Mutating a nanobody against a galactitol-specific phosphotransferase IIB component

The target was the galactitol-specific phosphotransferase enzyme IIB component from Hyphomicrobiales: MAKQKTVLFACGTGVATSTAVNAAVTEAMKSRGLTFNAMQCKATEVPSLADNVDLIVSTTPISASVTVPVIKGLAFLTGIGKDKALDDIEAELRK

The starting nanobody, numbered sequentially along the chain, was: QVQLVESGGGLVQPGRSLRLSCAASGYTVSIHNMAWYRQAPGKQRELVASIDVFDRIKYADSVKGRFTISRDNGKNTVYLQMNSLKPEDTAVYYCNVGAKKYWGQGTQVTVSS

Here is the predicted structure of the unmutated complex.
């Protein structure tokens, strides 16, 4: 069986923001038949966690040193670019 | 398979311009950090310019004001516009994805009278 992927949801200050994005992505991926392990952190904590995740969704800029793909999570709050962001997330989870 | 192909290098006189291209396959440039590095003979490979997923751009001090990095997500390509070239810019230029994770084969830039 394929290993379940881990997605790190990061935001600058408020836990509520990354929680809202996590919920939106979780629901959207469920409708596409996908699940994943979710983690949440502050944007400043991303470098210490990035090596243990498959994908990052962040509402705020994070360190450029990360080696994993990064999706701009603001799309889920504004609605702008949401469909592309979901498609990118789905593609990464199906790898 | 991931592949990065650099092009646009060559021999030019000081003061001229070149534009390097990095065409990516197997990687989507819009969700990865992208960079150009260069390596001159007998020297360590050094960062020239980088552009991250949030479009934050960095340049080496030696190229600031002369070089411009850009990304065309529709063509899945990253560019380095090199203006006012100097002999000290002579090097092999490498495209990089994922903070040193994947590299292209390099393209030679030679600036000489």
């Amino acid at each position: 069986m394929a290993k379940q992927k881990t997605v790190l949801f990061a935001c600058g200050t408020g836990v509520a923001t990354s929680t809202a994005v996590n919920a939106a992505v979780t629901e959207a991926m469920k409708s596409r038949g996908l699940t994943f392990n979710a983690m949440q952190c502050k944007a400043t904590e991303v470098p210490s966690l990035a090596d243990n995740v498959d994908l990052i969704v962040s509402t705020t800029p994070i360190s450029a040193s990360v080696t994993v793909p990064v999706i701009k999570g603001l799309a889920f709050l504004t609605g702008i670019g949401k469909d592309k962001a979901l498609d990118d997330i789905e593609a990464e989870l199906r790898k | 398979q991931v592949q990065l192909v650099e092009s646009g290098g060559g021999l030019v006189q000081p003061g001229r311009s070149l534009r390097l291209s990095c065409a990516a396959s197997g990687y989507t440039v819009s969700i990865h950090n992208m960079a150009w590095y260069r390596q001159a003979p007998g020297k360590q490979r050094e960062l020239v310019a980088s552009i991250d997923v949030f479009d934050r751009i960095k340049y080496a001090d030696s190229v600031k004001g002369r070089f411009t990095i850009s990304r065309d997500n529709g063509k899945n390509t990253v560019y380095l516009q090199m203006n006012s070239l100097k002999p000290e810019d002579t090097a092999v230029y490498y495209c990089n994805v994922g903070a040193k994770k994947y590299w292209g084969q390099g393209t030679q830039v030679t600036v000489s009278s």

All structures and mutation effects here were inferred from computational predictions, and none was measured.

1. The complex formed by the target and the binder bearing D52->W was predicted to be looser than with the starting design. In CDR2, D52 had rested against A64 in a target loop. The mutant could not be placed with confidence, so its contacts were unknown. Perhaps a bulky, hydrophobic ring was a poor substitute for a short polar side chain there.

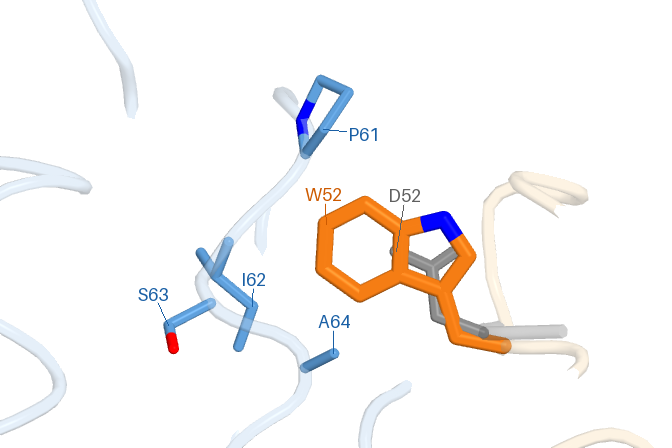
D52->W beside target P61, I62, S63 and A64, with the old side chain in gray, the new one in orange and target residues in blue. Only one of the repeated predictions is pictured each time, with dashes for its possible hydrogen bonds; the text goes by what most predictions agree on, which may be fewer bonds.

2. Honestly, the F54->L mutant looked like a big step backward in predicted binding. This CDR2 phenylalanine had lain across target T60, P61, V70 and K72, bridging a loop and a strand. No reliable pose emerged with leucine. It kept the hydrophobic character but lacked the broad, flat face that this patch probably needed.

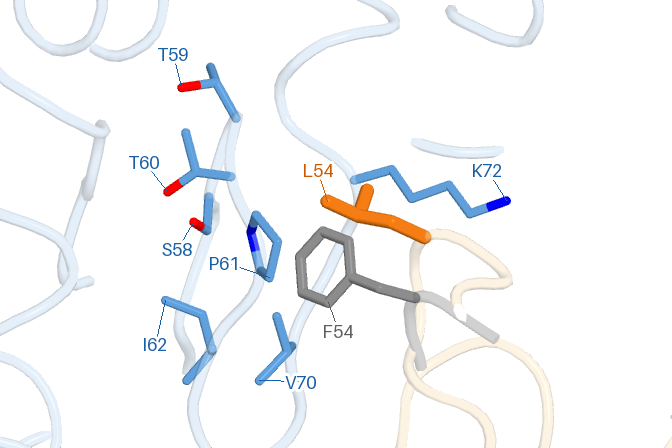
F54->L with target S58, T60, P61, I62, V70 and K72.

3. Given H32->K in CDR1, the expected binding was greatly diminished. The histidine ring had sat against target P69, and the lysine version had no trustworthy placement. Rings often stack well on proline, so a flexible, charged chain may have been unable to give the same support.

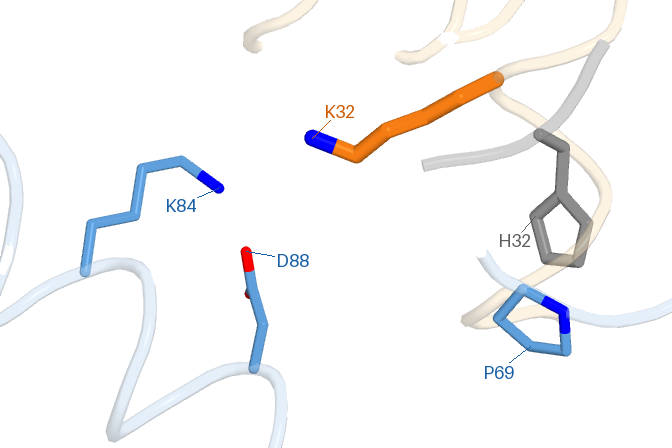
H32->K, overlaid on the earlier design's pose, near target P69, K84 and D88.

4. With A99->N in CDR3, the modelled complex was likely tighter than with the starting design. Alanine had only touched target S65. Asparagine kept that contact and added hydrogen bonds to the backbone of A64, S65 and V66. An amide can satisfy a loop's exposed backbone groups as a methyl cannot, which plausibly explained the gain. This design became the incumbent, the one to beat.

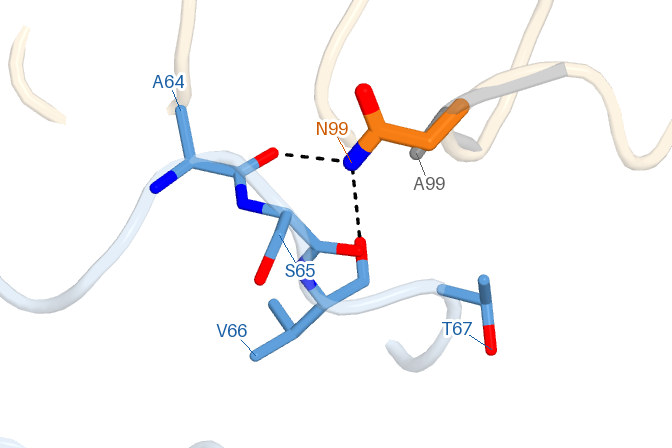
A99->N alongside target A64, S65, V66 and T67.

5. The F54->V mutant looked like a major setback for predicted binding. The ring that had covered target T60, P61, V70 and K72 gave way to a short, branched side chain, and the pose became uncertain. Like leucine, valine presumably could not span the patch.

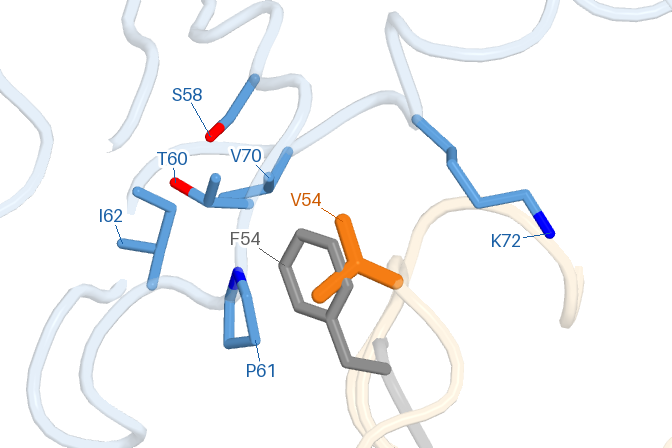
F54->V among target S58, T60, P61, I62, V70 and K72.

6. Given V53->L in CDR2, binding was expected to fall sharply. Valine had nestled against V70 and K72 on the target strand, whereas the mutant yielded no dependable structure of the complex. Leucine is only one carbon larger but branches farther from the backbone, so the fit may have depended on valine's compact shape.

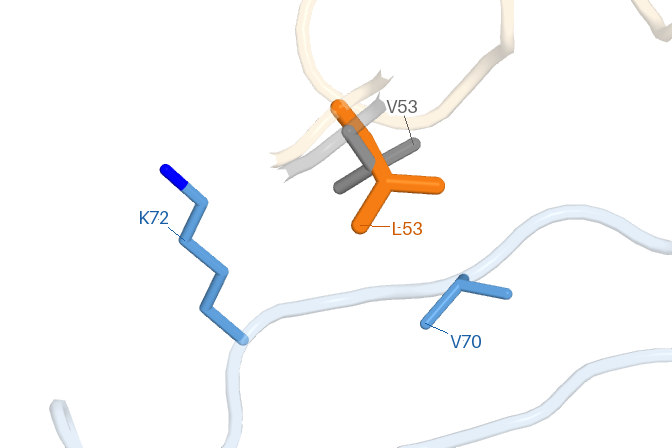
V53->L next to target V70 and K72.

7. The complex bearing N99->I was predicted to be looser than with the incumbent. Isoleucine touched target S65 and T67, but its hydrocarbon side chain could not reproduce asparagine's hydrogen bonds to the backbone of A64, S65 and V66. Together with the alanine result, this suggested that polar bonding mattered more here than extra bulk. N99 stayed.

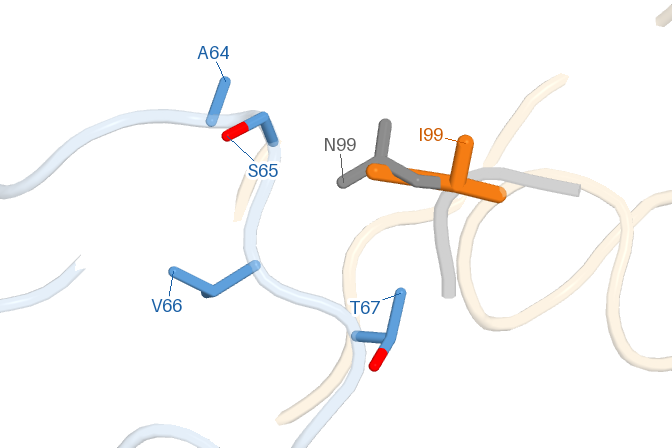
N99->I alongside target A64, S65, V66 and T67.

8. Honestly, F54->T looked like a long step backward in the prediction. Threonine is about the size of valine and more polar, and it too left the binder without a credible pose. The likeliest cause was again the loss of the ring over target T60, P61, V70 and K72, for which a hydroxyl seemed no compensation.

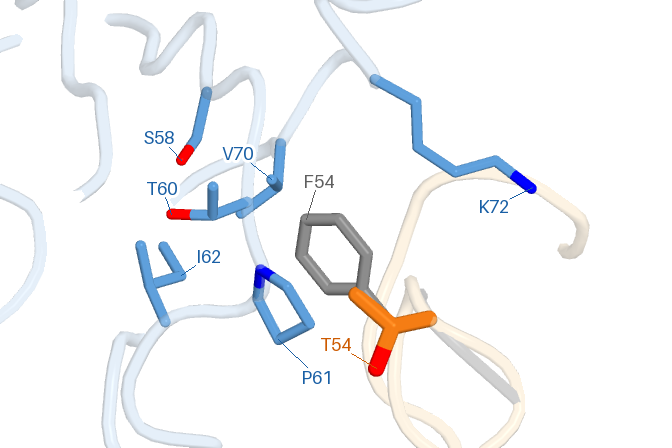
F54->T, overlaid on the earlier design's pose, with target S58, T60, P61, I62, V70 and K72.

9. Given I31->V in CDR1, the computed binding was diminished. In the incumbent, I31 had packed against target P69 and I71 and the helix residues D88 and E92, while its backbone hydrogen-bonded to that of V70. Valine preserved all of this except the contact with E92. Isoleucine's extra carbon apparently helped fill the space between strand and helix.

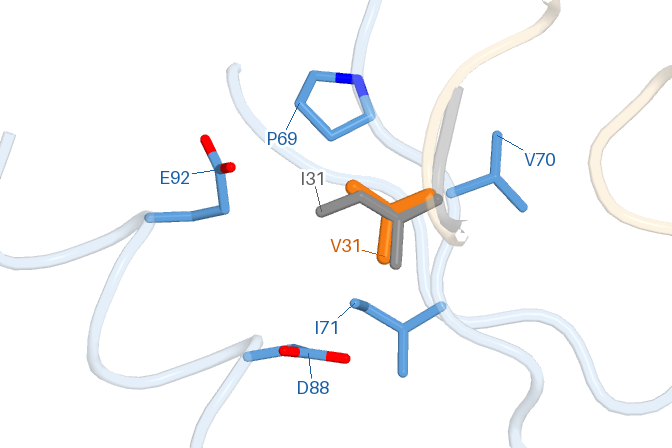
I31->V with target P69, V70, I71, D88 and E92.

10. The complex formed with F54->W was predicted to be tighter than with the incumbent. Tryptophan retained the contacts with target T60, P61, V70 and K72 and extended them to S58 and I62. Set beside leucine, valine and threonine, this pointed to a wide patch that rewarded a large aromatic surface. The new incumbent carried both W54 and N99.

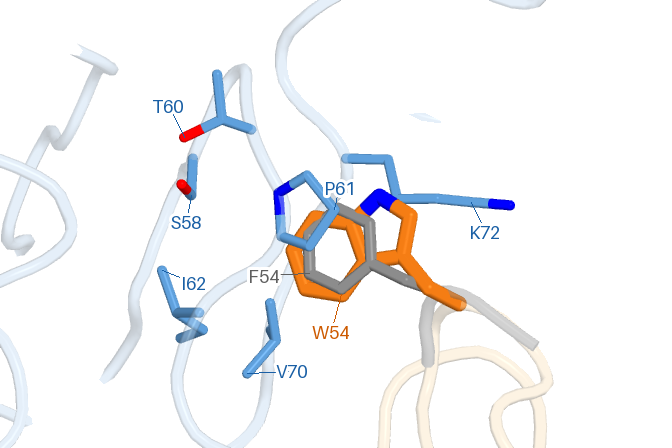
F54->W among target S58, T60, P61, I62, V70 and K72.

11. The R56->K mutant looked far worse for predicted binding. This CDR2 arginine had hydrogen-bonded to the backbone of target I62, while lysine made no consistent contact with the target. Elsewhere, binder N33 gained packing against target A64 and binder D52 lost it. Since the positive charge was conserved, arginine's reach and hydrogen-bonding geometry were probably what counted.

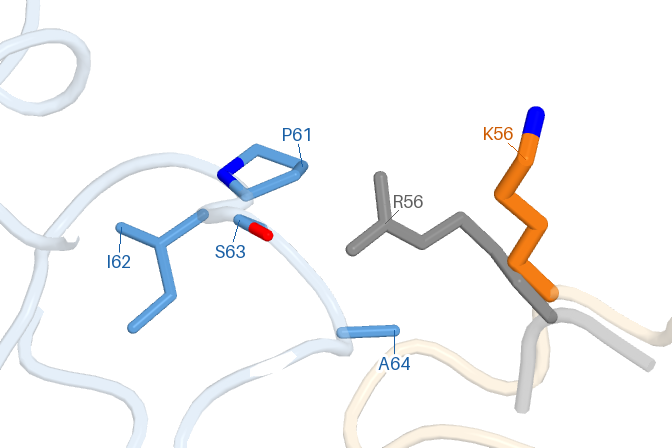
R56->K near target P61, I62, S63 and A64.

12. Given S30->E in CDR1, the expected binding was essentially unaltered. Serine had hydrogen-bonded to K84 on the target helix. Glutamate formed a salt bridge with that lysine, but also brought its negative charge close to target D88. Attraction and repulsion may have roughly cancelled, and the incumbent kept S30.

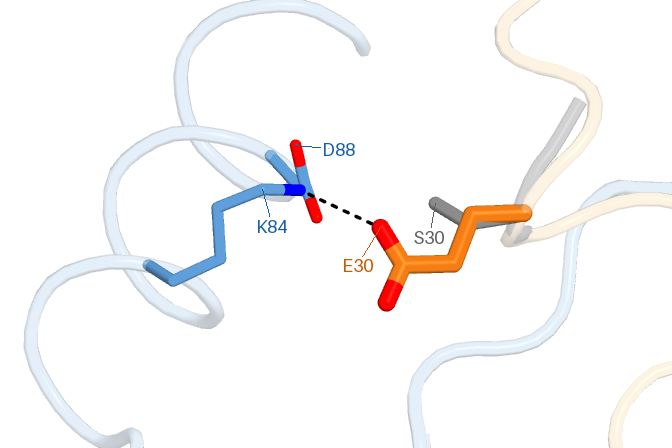
S30->E beside target K84 and D88.

13. With R56->P, the complex was predicted to be much looser than with the incumbent. Proline had no way to replace arginine's hydrogen bond to the target I62 backbone, and no convincing pose was found. Its rigid ring might also have distorted CDR2, though lysine had already fared badly without such a constraint.

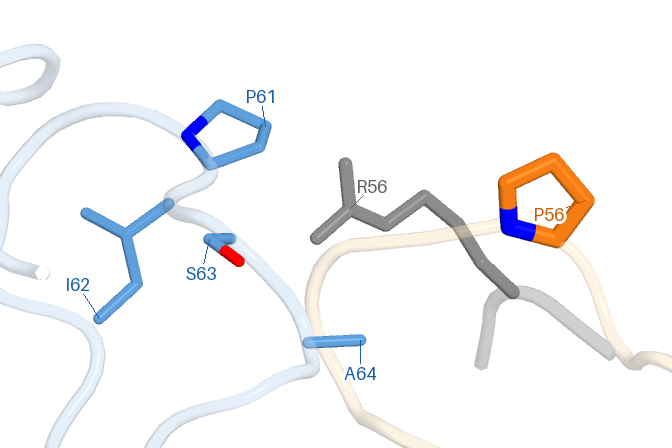
R56->P, overlaid on the earlier design's pose, near target P61, I62, S63 and A64.

14. Honestly, the D52->L mutant looked like a large step backward in modelled binding. Leucine still touched target A64, as aspartate had, but other contacts disappeared: binder I31 with target D88, binder W54 with target I62, and the hydrogen bond from binder N33 to the A64 backbone. With both hydrophobic replacements faring poorly, aspartate may have helped hold the binder's loops in position. Its own contact did not explain the size of the drop.

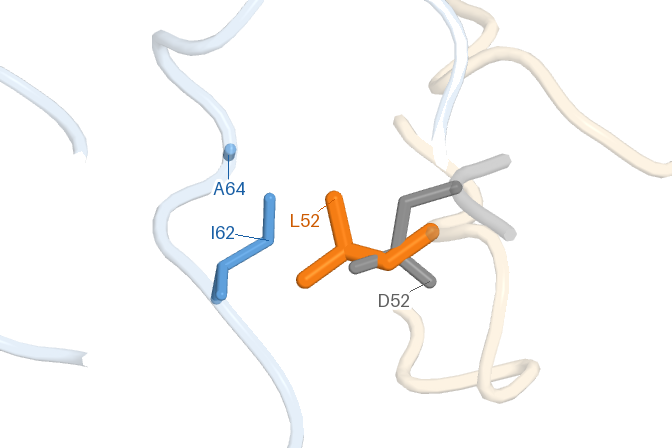
D52->L next to target I62 and A64.

15. Given I31->R, binding was expected to be severely diminished. Arginine kept the backbone hydrogen bond to target V70 and formed salt bridges with D88 and E92, but gave up the packing against P69 and I71 and came near the positive K95. Binder G26 also lost its hydrogen bond to K95. At target A64, binder D52 lost its packing and N99 its hydrogen bond, although N33 gained packing. Exposed salt bridges seemed a poor trade for a snug hydrophobic fit.

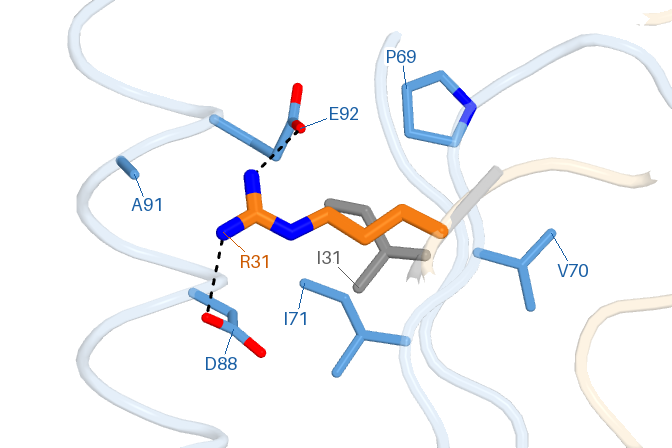
I31->R with target P69, V70, I71, D88, A91 and E92.

16. The complex bearing G26->Y in CDR1 was predicted to be tighter than with the incumbent. Glycine had offered only a backbone hydrogen bond to target K95. Tyrosine kept it and added packing against that lysine, whose long side chain can suit an aromatic ring. Binder N33 also gained packing against target A64, while N99 lost its hydrogen bonds to A64 and V66. The new packing apparently outweighed those losses, and Y26 was kept.

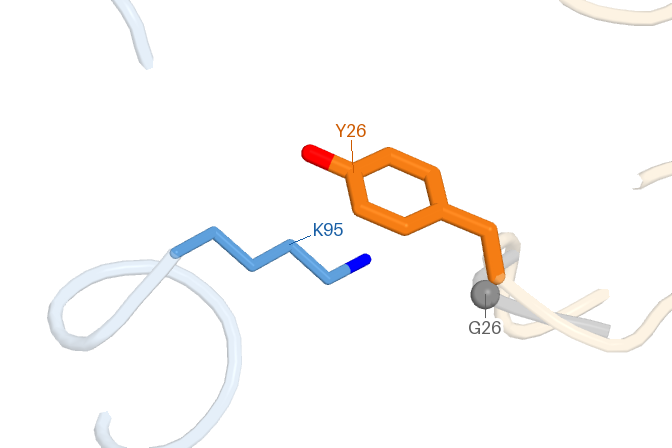
G26->Y beside target K95.

The best design overall combined G26->Y, F54->W and A99->N. Its interface was modelled with confidence, and its predicted binding was far better than the starting design's.

Its sequence was: QVQLVESGGGLVQPGRSLRLSCAASYYTVSIHNMAWYRQAPGKQRELVASIDVWDRIKYADSVKGRFTISRDNGKNTVYLQMNSLKPEDTAVYYCNVGNKKYWGQGTQVTVSS

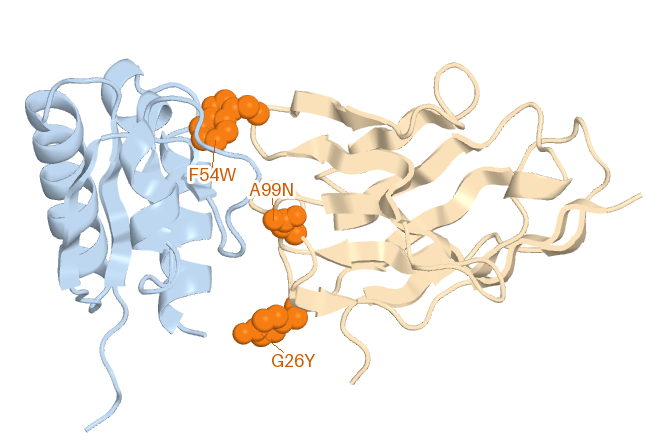
The whole final complex, with the target in pale blue, the binder in pale orange and the side chains that differ from the start as orange spheres.

For this target, the predictions favored close packing along the V70 to K72 strand and its surroundings. Binder position 54 did best with a large aromatic, tryptophan over phenylalanine, covering target S58, T60, P61, I62, V70 and K72. Beside it, position 53 preferred compact valine to leucine. In CDR1, isoleucine at 31 fitted between strand and helix while its backbone paired with target V70, histidine at 32 lay on P69, and tyrosine at 26 added a contact with K95.

Along the target loop from I62 to V66, the predictions favored side chains that hydrogen-bond to backbone: arginine at binder position 56 and asparagine at 99. Binder N33 made such bonds too, though it was never mutated. Aspartate at 52 was worth keeping despite having no steady target contact in the final model.

The predictions argued against smaller, nonaromatic residues at 54, hydrophobic replacements at 52 or 99, and lysine or proline at 56. They also gave no reward for adding charge in CDR1: lysine at 32 and arginine at 31 were heavily penalized, and glutamate at 30 brought no net gain. Even conservative swaps at 31, 53 and 56 cost predicted binding, so exact shape appeared to matter as much as chemical class.